Q: The target is a DUF952 domain-containing protein from Sordariomycetes: MHSPSLNWLFKMSSESPPKYIYKIIPSPPEDPFPKELPLSELDRNDGFVHLSTSSQVPKTADLFFTKASSLWIIKLEYAQFATDSMKWEGGYPHLYGNFGAKNVDSVEKFIREQDQTWGQVMEKSSWLQ

The starting design is a 63-residue minibinder: MLTREDIAAILSQFLGAEFRRVRIPEPKNERERKLYAILRAYKEGDEEAMQRAAEDFLDFIQQ

Computed backbone of the complex, before any changes:
């Protein structure tokens, strides 16, 4: 007999838009934050900005930022983006457009030691919601 | 060590949720060559090749 709560959680995570969406960058953003964030080579080549949900950030960092000891994570409010500019491809949010200073809620820096994963560092963060 | 789930996540992010149905086209550049190598190994079920191809791709895009 399968638990209804497991099915409910799966549907909830796959159907509800998040309040916040995140960009991971390996260098400190300009201060003041620019009107448009400069595209990474990856984003430019792919034709969209790679974003992450709060639950995706730690694993994405551990998969794609293995050489970095510092990361800056930019918190954006999802509702600010037009529905047709945000596409969920493979369960990952892709922004066909860009964002800048007016879209930024806040920025948090994370630092890890050589013997830590990003998942370990980020599990304590109440900011990453 | 990348799990099969990790490799599926990489493929999903760069090829979309339907990556299992993607026909592997002629790659236009080194990035596509490395990405399609992951997909090929994934479809063949070659665990060692998936690991090597995924690590190679991830190293390439972090340059």
């Amino acid at each position: 007999m399968h638990s209804p709560s497991l099915n409910w959680l799966f549907k909830m995570s796959s159907e509800s838009p998040p309040k916040y969406i995140y960009k991971i960058i390996p260098s400190p953003p300009e201060d003041p934050f620019p009107k448009e964030l400069p595209l990474s080579e990856l984003d430019r080549n792919d034709g969209f900005v790679h974003l992450s949900t709060s639950s995706q950030v730690p694993k994405t960092a551990d998969l794609f930022f293995t050489k970095a000891s510092s990361l800056w994570i930019i918190k954006l409010e999802y509702a600010q983006f037009a529905t047709d500019s945000m596409k969920w491809e493979g369960g990952y949010p892709h922004l066909y457009g860009n964002f800048g200073a007016k879209n930024v809620d806040s920025v948090e820096k994370f630092i890890r030691e050589q013997d830590q994963t990003w998942g370990q560092v980020m599990e304590k963060s109440s900011w990453l919601q | 060590m990348l799990t099969r789930e990790d490799i599926a996540a990489i493929l999903s992010q760069f090829l979309g949720a339907e990556f299992r149905r993607v026909r592997i086209p002629e790659p236009k550049n080194e990035r596509e060559r490395k990405l399609y190598a992951i997909l090929r190994a994934y479809k063949e079920g070659d665990e060692e090749a998936m690991q090597r191809a995924a690590e190679d791709f991830l190293d390439f895009i972090q340059q």

Where do they meet?

A: Binder helices 1 and 3 cover a largely hydrophobic target patch formed by Leu42, His50, Leu63, Phe64 and Tyr92. Around it lie the target's polar Asp46, Lys59 and Thr66. All structures and outcomes here are computed rather than measured, so they may be mistaken.

Q: What does R31M do?

A: Arg31, in binder helix 2, forms a salt bridge with target Asp46. The design is predicted to bind better and becomes the parent sequence. Met31 only grazes target Leu42, Asn45 and Asp46. Binder Gln62 gains a hydrogen bond to the target's Lys67 backbone, while binder Ser12 and Gln13 lose contacts, so the cause is unclear.

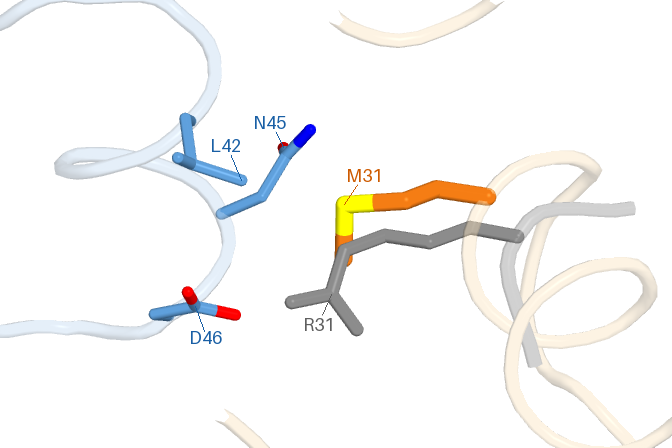
R31M beside target Leu42, Asn45 and Asp46, with the old side chain gray, the new one orange and target residues blue. These views use one predicted model apiece and draw its polar contacts as dashes; the text goes by what most predictions agree on, which may be fewer bonds.

Q: And Q13F?

A: Gln13, in binder helix 1, rests against target Phe64 and Tyr92. The edit underperforms in silico. Phe13 keeps both neighbors and adds target His50, so the contacts alone don't explain the loss.

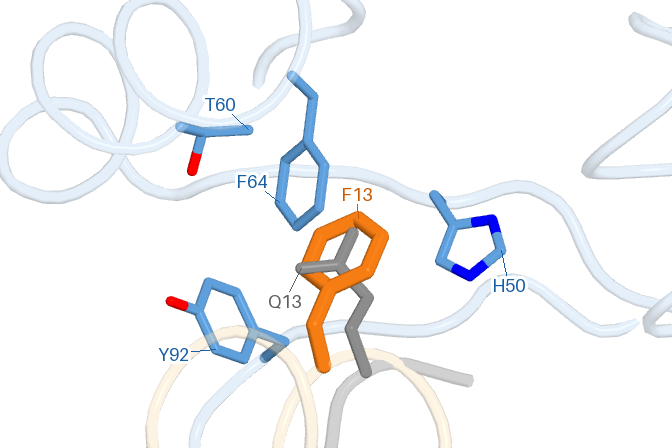
Q13F among target His50, Thr60, Phe64 and Tyr92.

Q: What about L15I?

A: Binder Leu15, also in helix 1, has no lasting contact with the target. The calculation disfavors the edit. Ile15 makes none either; its beta-branched side chain may suit the helix less well.

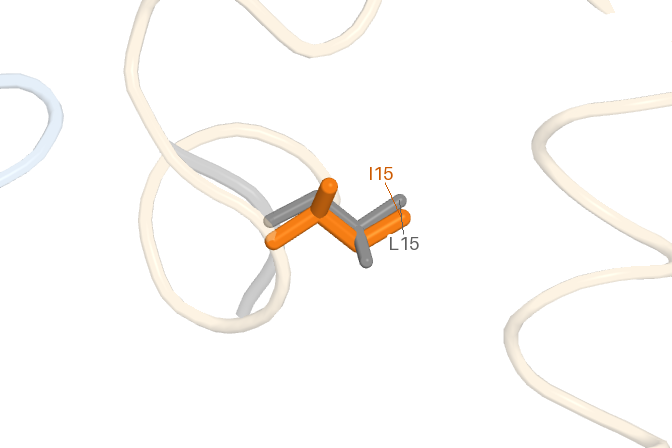
L15I, with no target residue near enough to draw.

Q: How does L2F+Q62F fare?

A: Binder Leu2, in a loop, brushes target Leu63. Gln62, in binder helix 3, lies against target Phe64 and Lys67 and hydrogen-bonds to Thr66 and the backbone of Thr66 and Lys67. This design is far less likely to bind, by the model. No reliable placement emerges. Phenylalanine cannot make glutamine's side-chain hydrogen bonds, a plausible cause, though L2F may contribute.

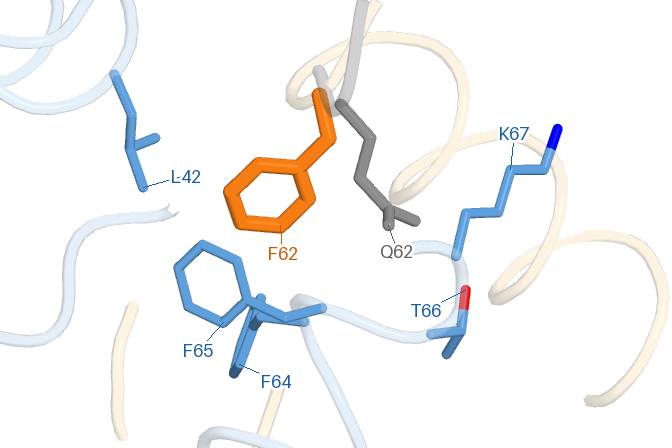
Q62F near target Leu42, Phe64, Phe65, Thr66 and Lys67.

Q: What happens with F14E+Q62I?

A: Phe14, in binder helix 1, sits against target Leu42, His50 and Phe64, while binder Gln62 holds the target's Thr66 loop. The pair is inferior by the score. Glu14 touches target Leu42 and hydrogen-bonds to His50, but approaches the like charge of Asp46. Ile62 keeps only target Phe64. Repulsion and lost loop bonds may outweigh a new salt bridge from binder Asp59 to target Lys67.

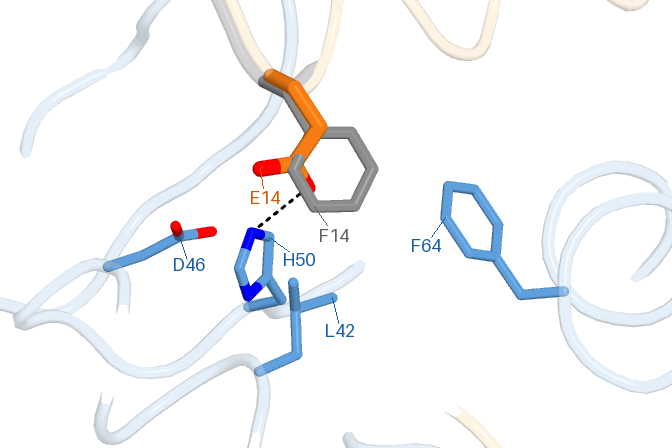
F14E among target Leu42, Asp46, His50 and Phe64.

Q: And I10V?

A: Ile10, in binder helix 1, leans on target Phe64. The design is predicted to bind worse. Val10 hardly reaches target Leu63 or Phe64, suggesting that isoleucine's extra carbon helps close the interface.

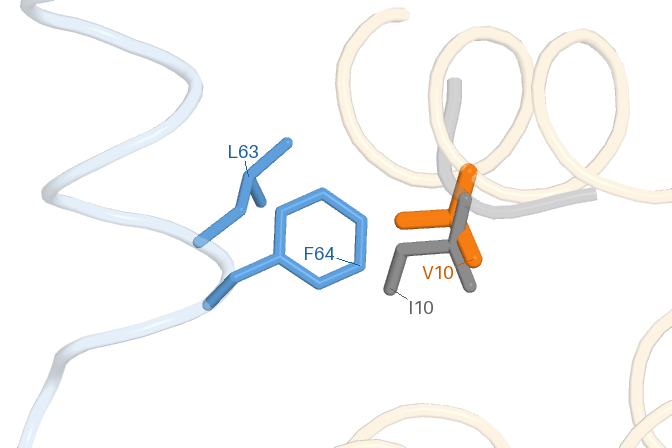
I10V beside target Leu63 and Phe64.

Q: What about the same swap in helix 3, I61V?

A: Binder Ile61 also contacts target Phe64. This edit is disfavored by the calculation. Val61 only skims target Leu42 and Phe64, probably leaving the hydrophobic patch less well covered.

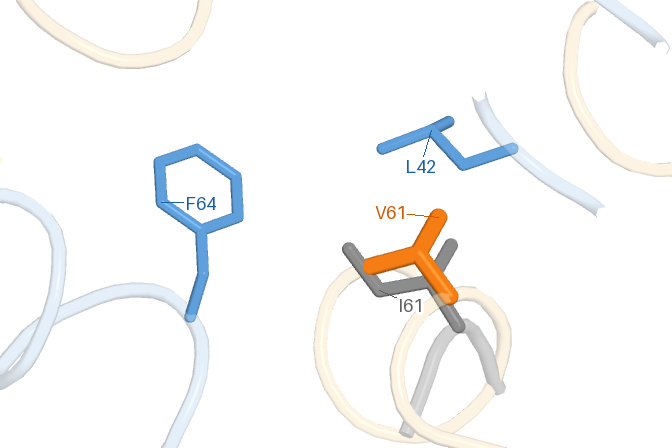
I61V beside target Leu42 and Phe64.

Q: What comes of I10Y+Q62E?

A: Binder Ile10 and Gln62 both touch target Phe64, and the glutamine bonds to the adjoining loop. The design underperforms badly in silico, with no dependable binding position. Tyrosine may be too bulky, and glutamate lacks the amide's hydrogen-bond donor, but their effects cannot be separated.

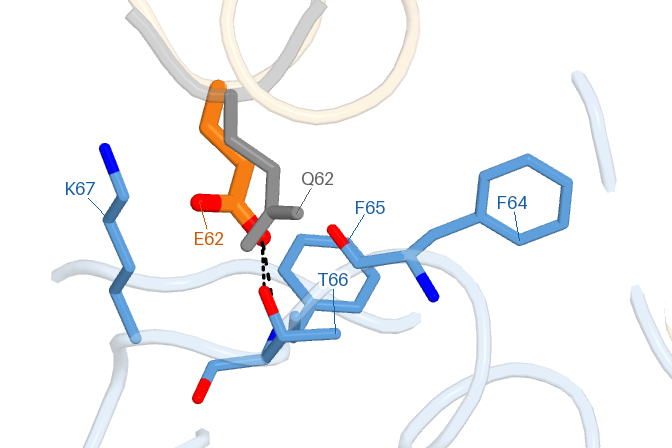
Q62E near target Phe64, Phe65, Thr66 and Lys67.

Q: And A17P+Q62N?

A: Ala17, in a binder loop, lightly touches target Gly90; binder Gln62 bonds to target Thr66 and Lys67. The pair is far inferior by the score, and the complex is too uncertain to assign contacts. Asparagine may be too short to reach, or proline may distort the binder loop.

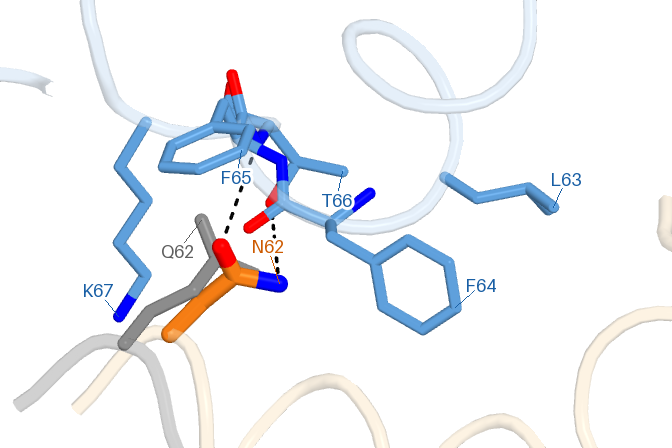
Q62N alongside target Leu63 through Lys67.

Q: How does L58F do?

A: Leu58, in binder helix 3, presses against target Phe64. The design is predicted to bind much worse and finds no convincing fit. The rigid, larger ring may crowd a space that suits leucine.

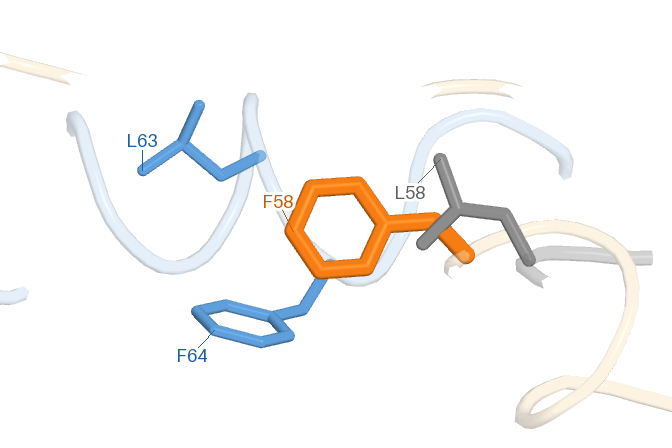
L58F beside target Leu63 and Phe64.

Q: What about D6E+D59Y?

A: Asp6, in binder helix 1, forms a salt bridge with target Lys59 and touches Leu63. Asp59, in binder helix 3, grazes target Lys67. The calculation strongly disfavors the pair, leaving the binder's placement uncertain. A longer acid might misalign the bridge, or tyrosine might suit the lysine's surroundings poorly.

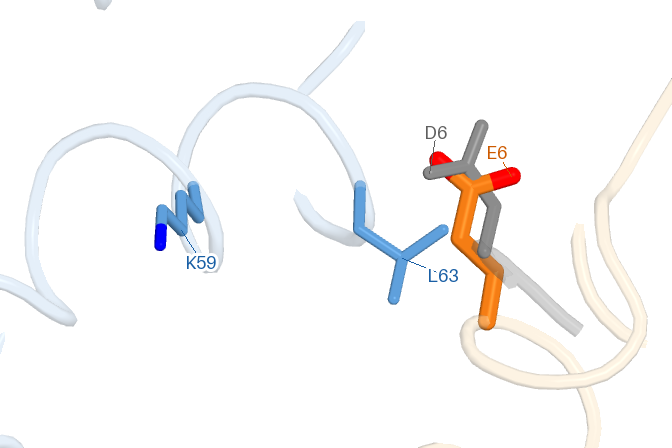
D6E beside target Lys59 and Leu63.

Q: And F14K?

A: Binder Phe14 covers target Leu42, His50 and Phe64. By the model, this design is less likely to bind. Lys14 trades those contacts for a salt bridge with target Asp46, which apparently does not repay the lost hydrophobic packing.

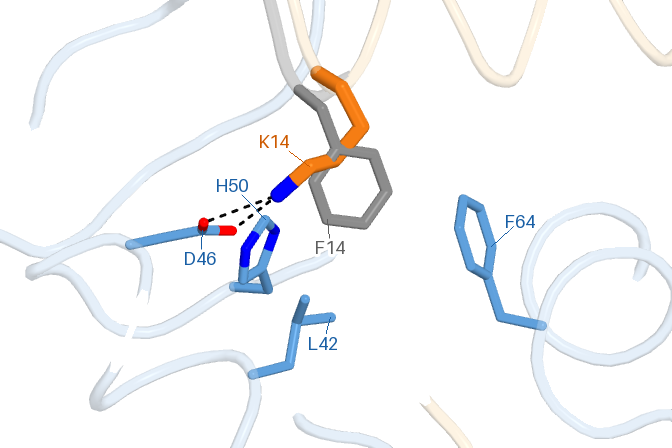
F14K among target Leu42, Asp46, His50 and Phe64.

Q: What does Q13H do?

A: Binder Gln13 lies against target Phe64 and Tyr92. Histidine is far inferior by the score. With no trustworthy bound arrangement, there are no contacts to explain why.

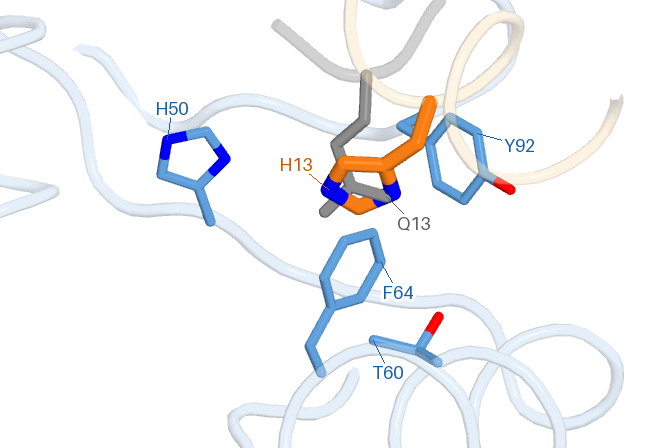
Q13H among target His50, Thr60, Phe64 and Tyr92.

Q: And F14G?

A: This removes the binder ring that meets target Leu42, His50 and Phe64. The design underperforms in silico. Gly14 makes little contact and the binder shifts, its Gln13 backbone now bonding to target His50. Glycine probably leaves a gap and may loosen the helix.

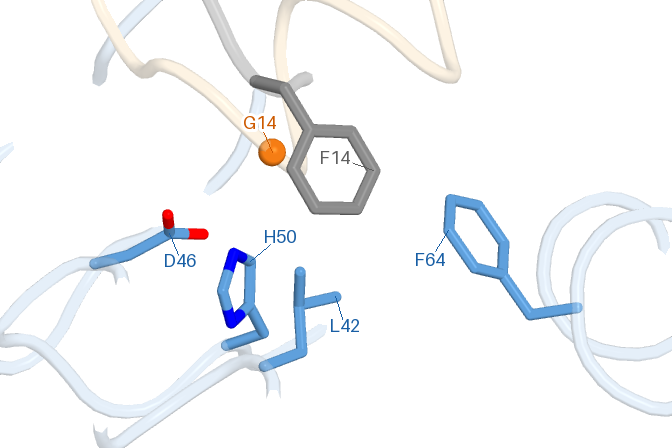
F14G among target Leu42, Asp46, His50 and Phe64.

Q: What happens with Q13F+F14V?

A: Binder Gln13 touches target Phe64 and Tyr92, and binder Phe14 touches target Leu42, His50 and Phe64. The design is predicted to bind far better and becomes the parent sequence, retaining R31M. Phe13 nestles among target His50, Thr60, Phe64 and Tyr92, while Val14 covers target Leu42 and Phe64. Their backbones hydrogen-bond to target His94 and His50, respectively. Binder Ile10 also gains target Leu63, and binder Ser12 gains target Gly90 and Tyr92.

Since Q13F alone is disfavored, its value depends on its neighbor. The smaller valine may let helix 1 settle and seat the new ring, though F14V alone is untested.

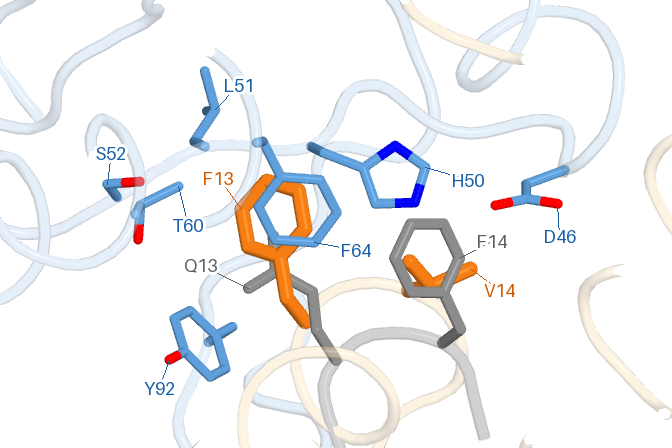
Q13F+F14V among target residues including His50, Thr60, Phe64 and Tyr92.

Q: How does L2Q+Q62H fare?

A: Binder Leu2 brushes target Leu63. Binder Gln62 now rests on target Phe65 and Lys67, still bonding to Thr66 and Lys67. The pair is disfavored by the calculation. Gln2 and His62 bond to the target backbone at Leu63 and Phe64, respectively, but the old loop bonds vanish, as does the bond from binder Phe13 to target His94. The replacements seem not to compensate.

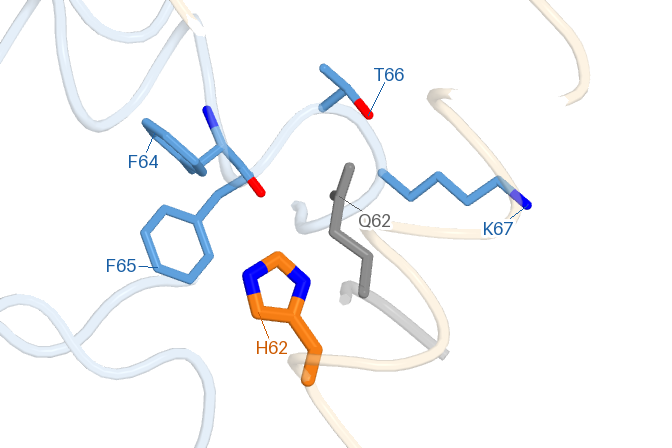
Q62H near target Phe64, Phe65, Thr66 and Lys67.

Q: And E32T+F60Y?

A: Glu32, in binder helix 2, hydrogen-bonds to target Asn45; Phe60, in binder helix 3, has no persistent target contact. The design is about level with the parent sequence by the score and is not kept. Thr32 preserves the bond and Tyr60 merely grazes target Glu41, so little changes at the interface.

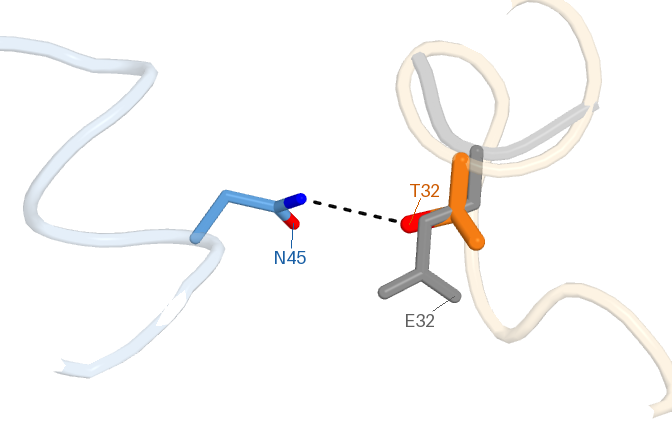
E32T beside target Asn45.

Q: What about K28R+E32T?

A: Lys28, in a binder loop, skims target Asn45, the partner of binder Glu32. Predicted binding is essentially unchanged, and the parent sequence stays. Arg28 remains peripheral and Thr32 again keeps the bond, suggesting that this contact needs no negative charge.

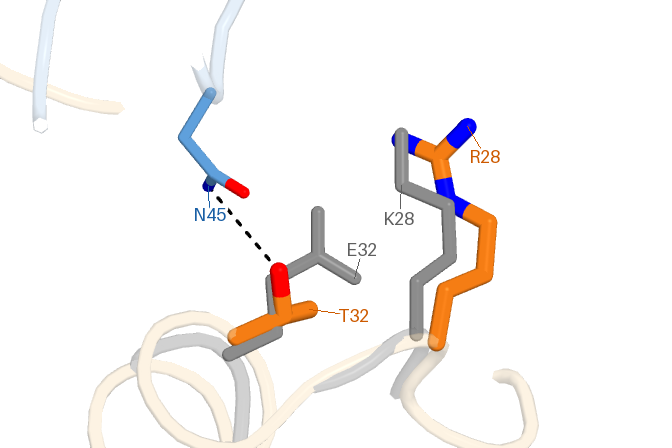
K28R+E32T beside target Asn45.

Q: And V14M?

A: Binder Val14 touches target Leu42 and Phe64, and its backbone bonds to His50. The design is much less likely to bind, by the model. Met14 keeps the packing but loses that bond, and binder Met31 and Glu32 lose contacts with target Glu41 and Asn45, respectively. The longer side chain may keep the binder from seating closely when Phe13 is present.

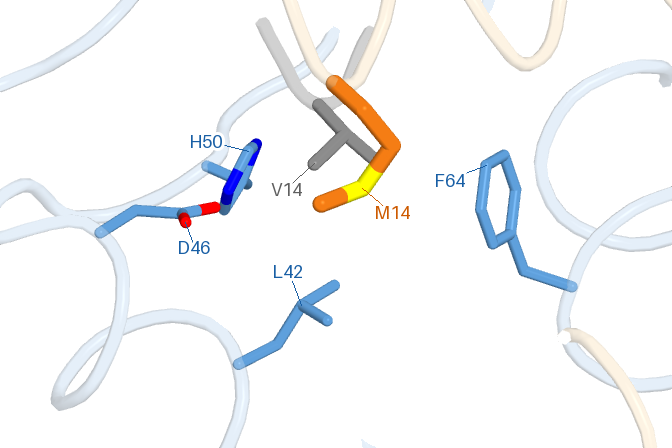
V14M among target Leu42, Asp46, His50 and Phe64.

Q: Which design is best overall?

A: R31M+Q13F+F14V, predicted to bind far better than the start, with a confidently modelled interface: MLTREDIAAILSFVLGAEFRRVRIPEPKNEMERKLYAILRAYKEGDEEAMQRAAEDFLDFIQQ

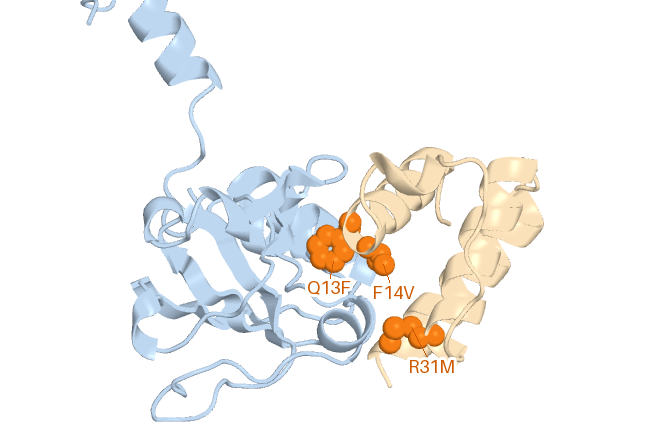
The final complex, with the target pale blue, the binder pale orange and the side chains from R31M+Q13F+F14V as orange spheres.

Q: What does this target want from a binder?

A: The predictions favor a fitted hydrophobic cluster around target Phe64: binder Ile10, Leu58 and Ile61, plus phenylalanine at 13 paired with a compact valine at 14, whose backbones bond to target His94 and His50. At the edges, they favor keeping binder Gln62 against the target's Thr66 loop and binder Asp6 opposite target Lys59, although both are only ever edited alongside another position. Methionine is preferred to arginine at binder position 31, while 28, 32 and 60 tolerate the swaps tried.

They argue against shortening the binder's isoleucines at 10 and 61, enlarging Leu58 to phenylalanine, or putting histidine at 13 or isoleucine at 15. At 14, they disfavor charge, glycine and, beside Phe13, a long or bulky side chain.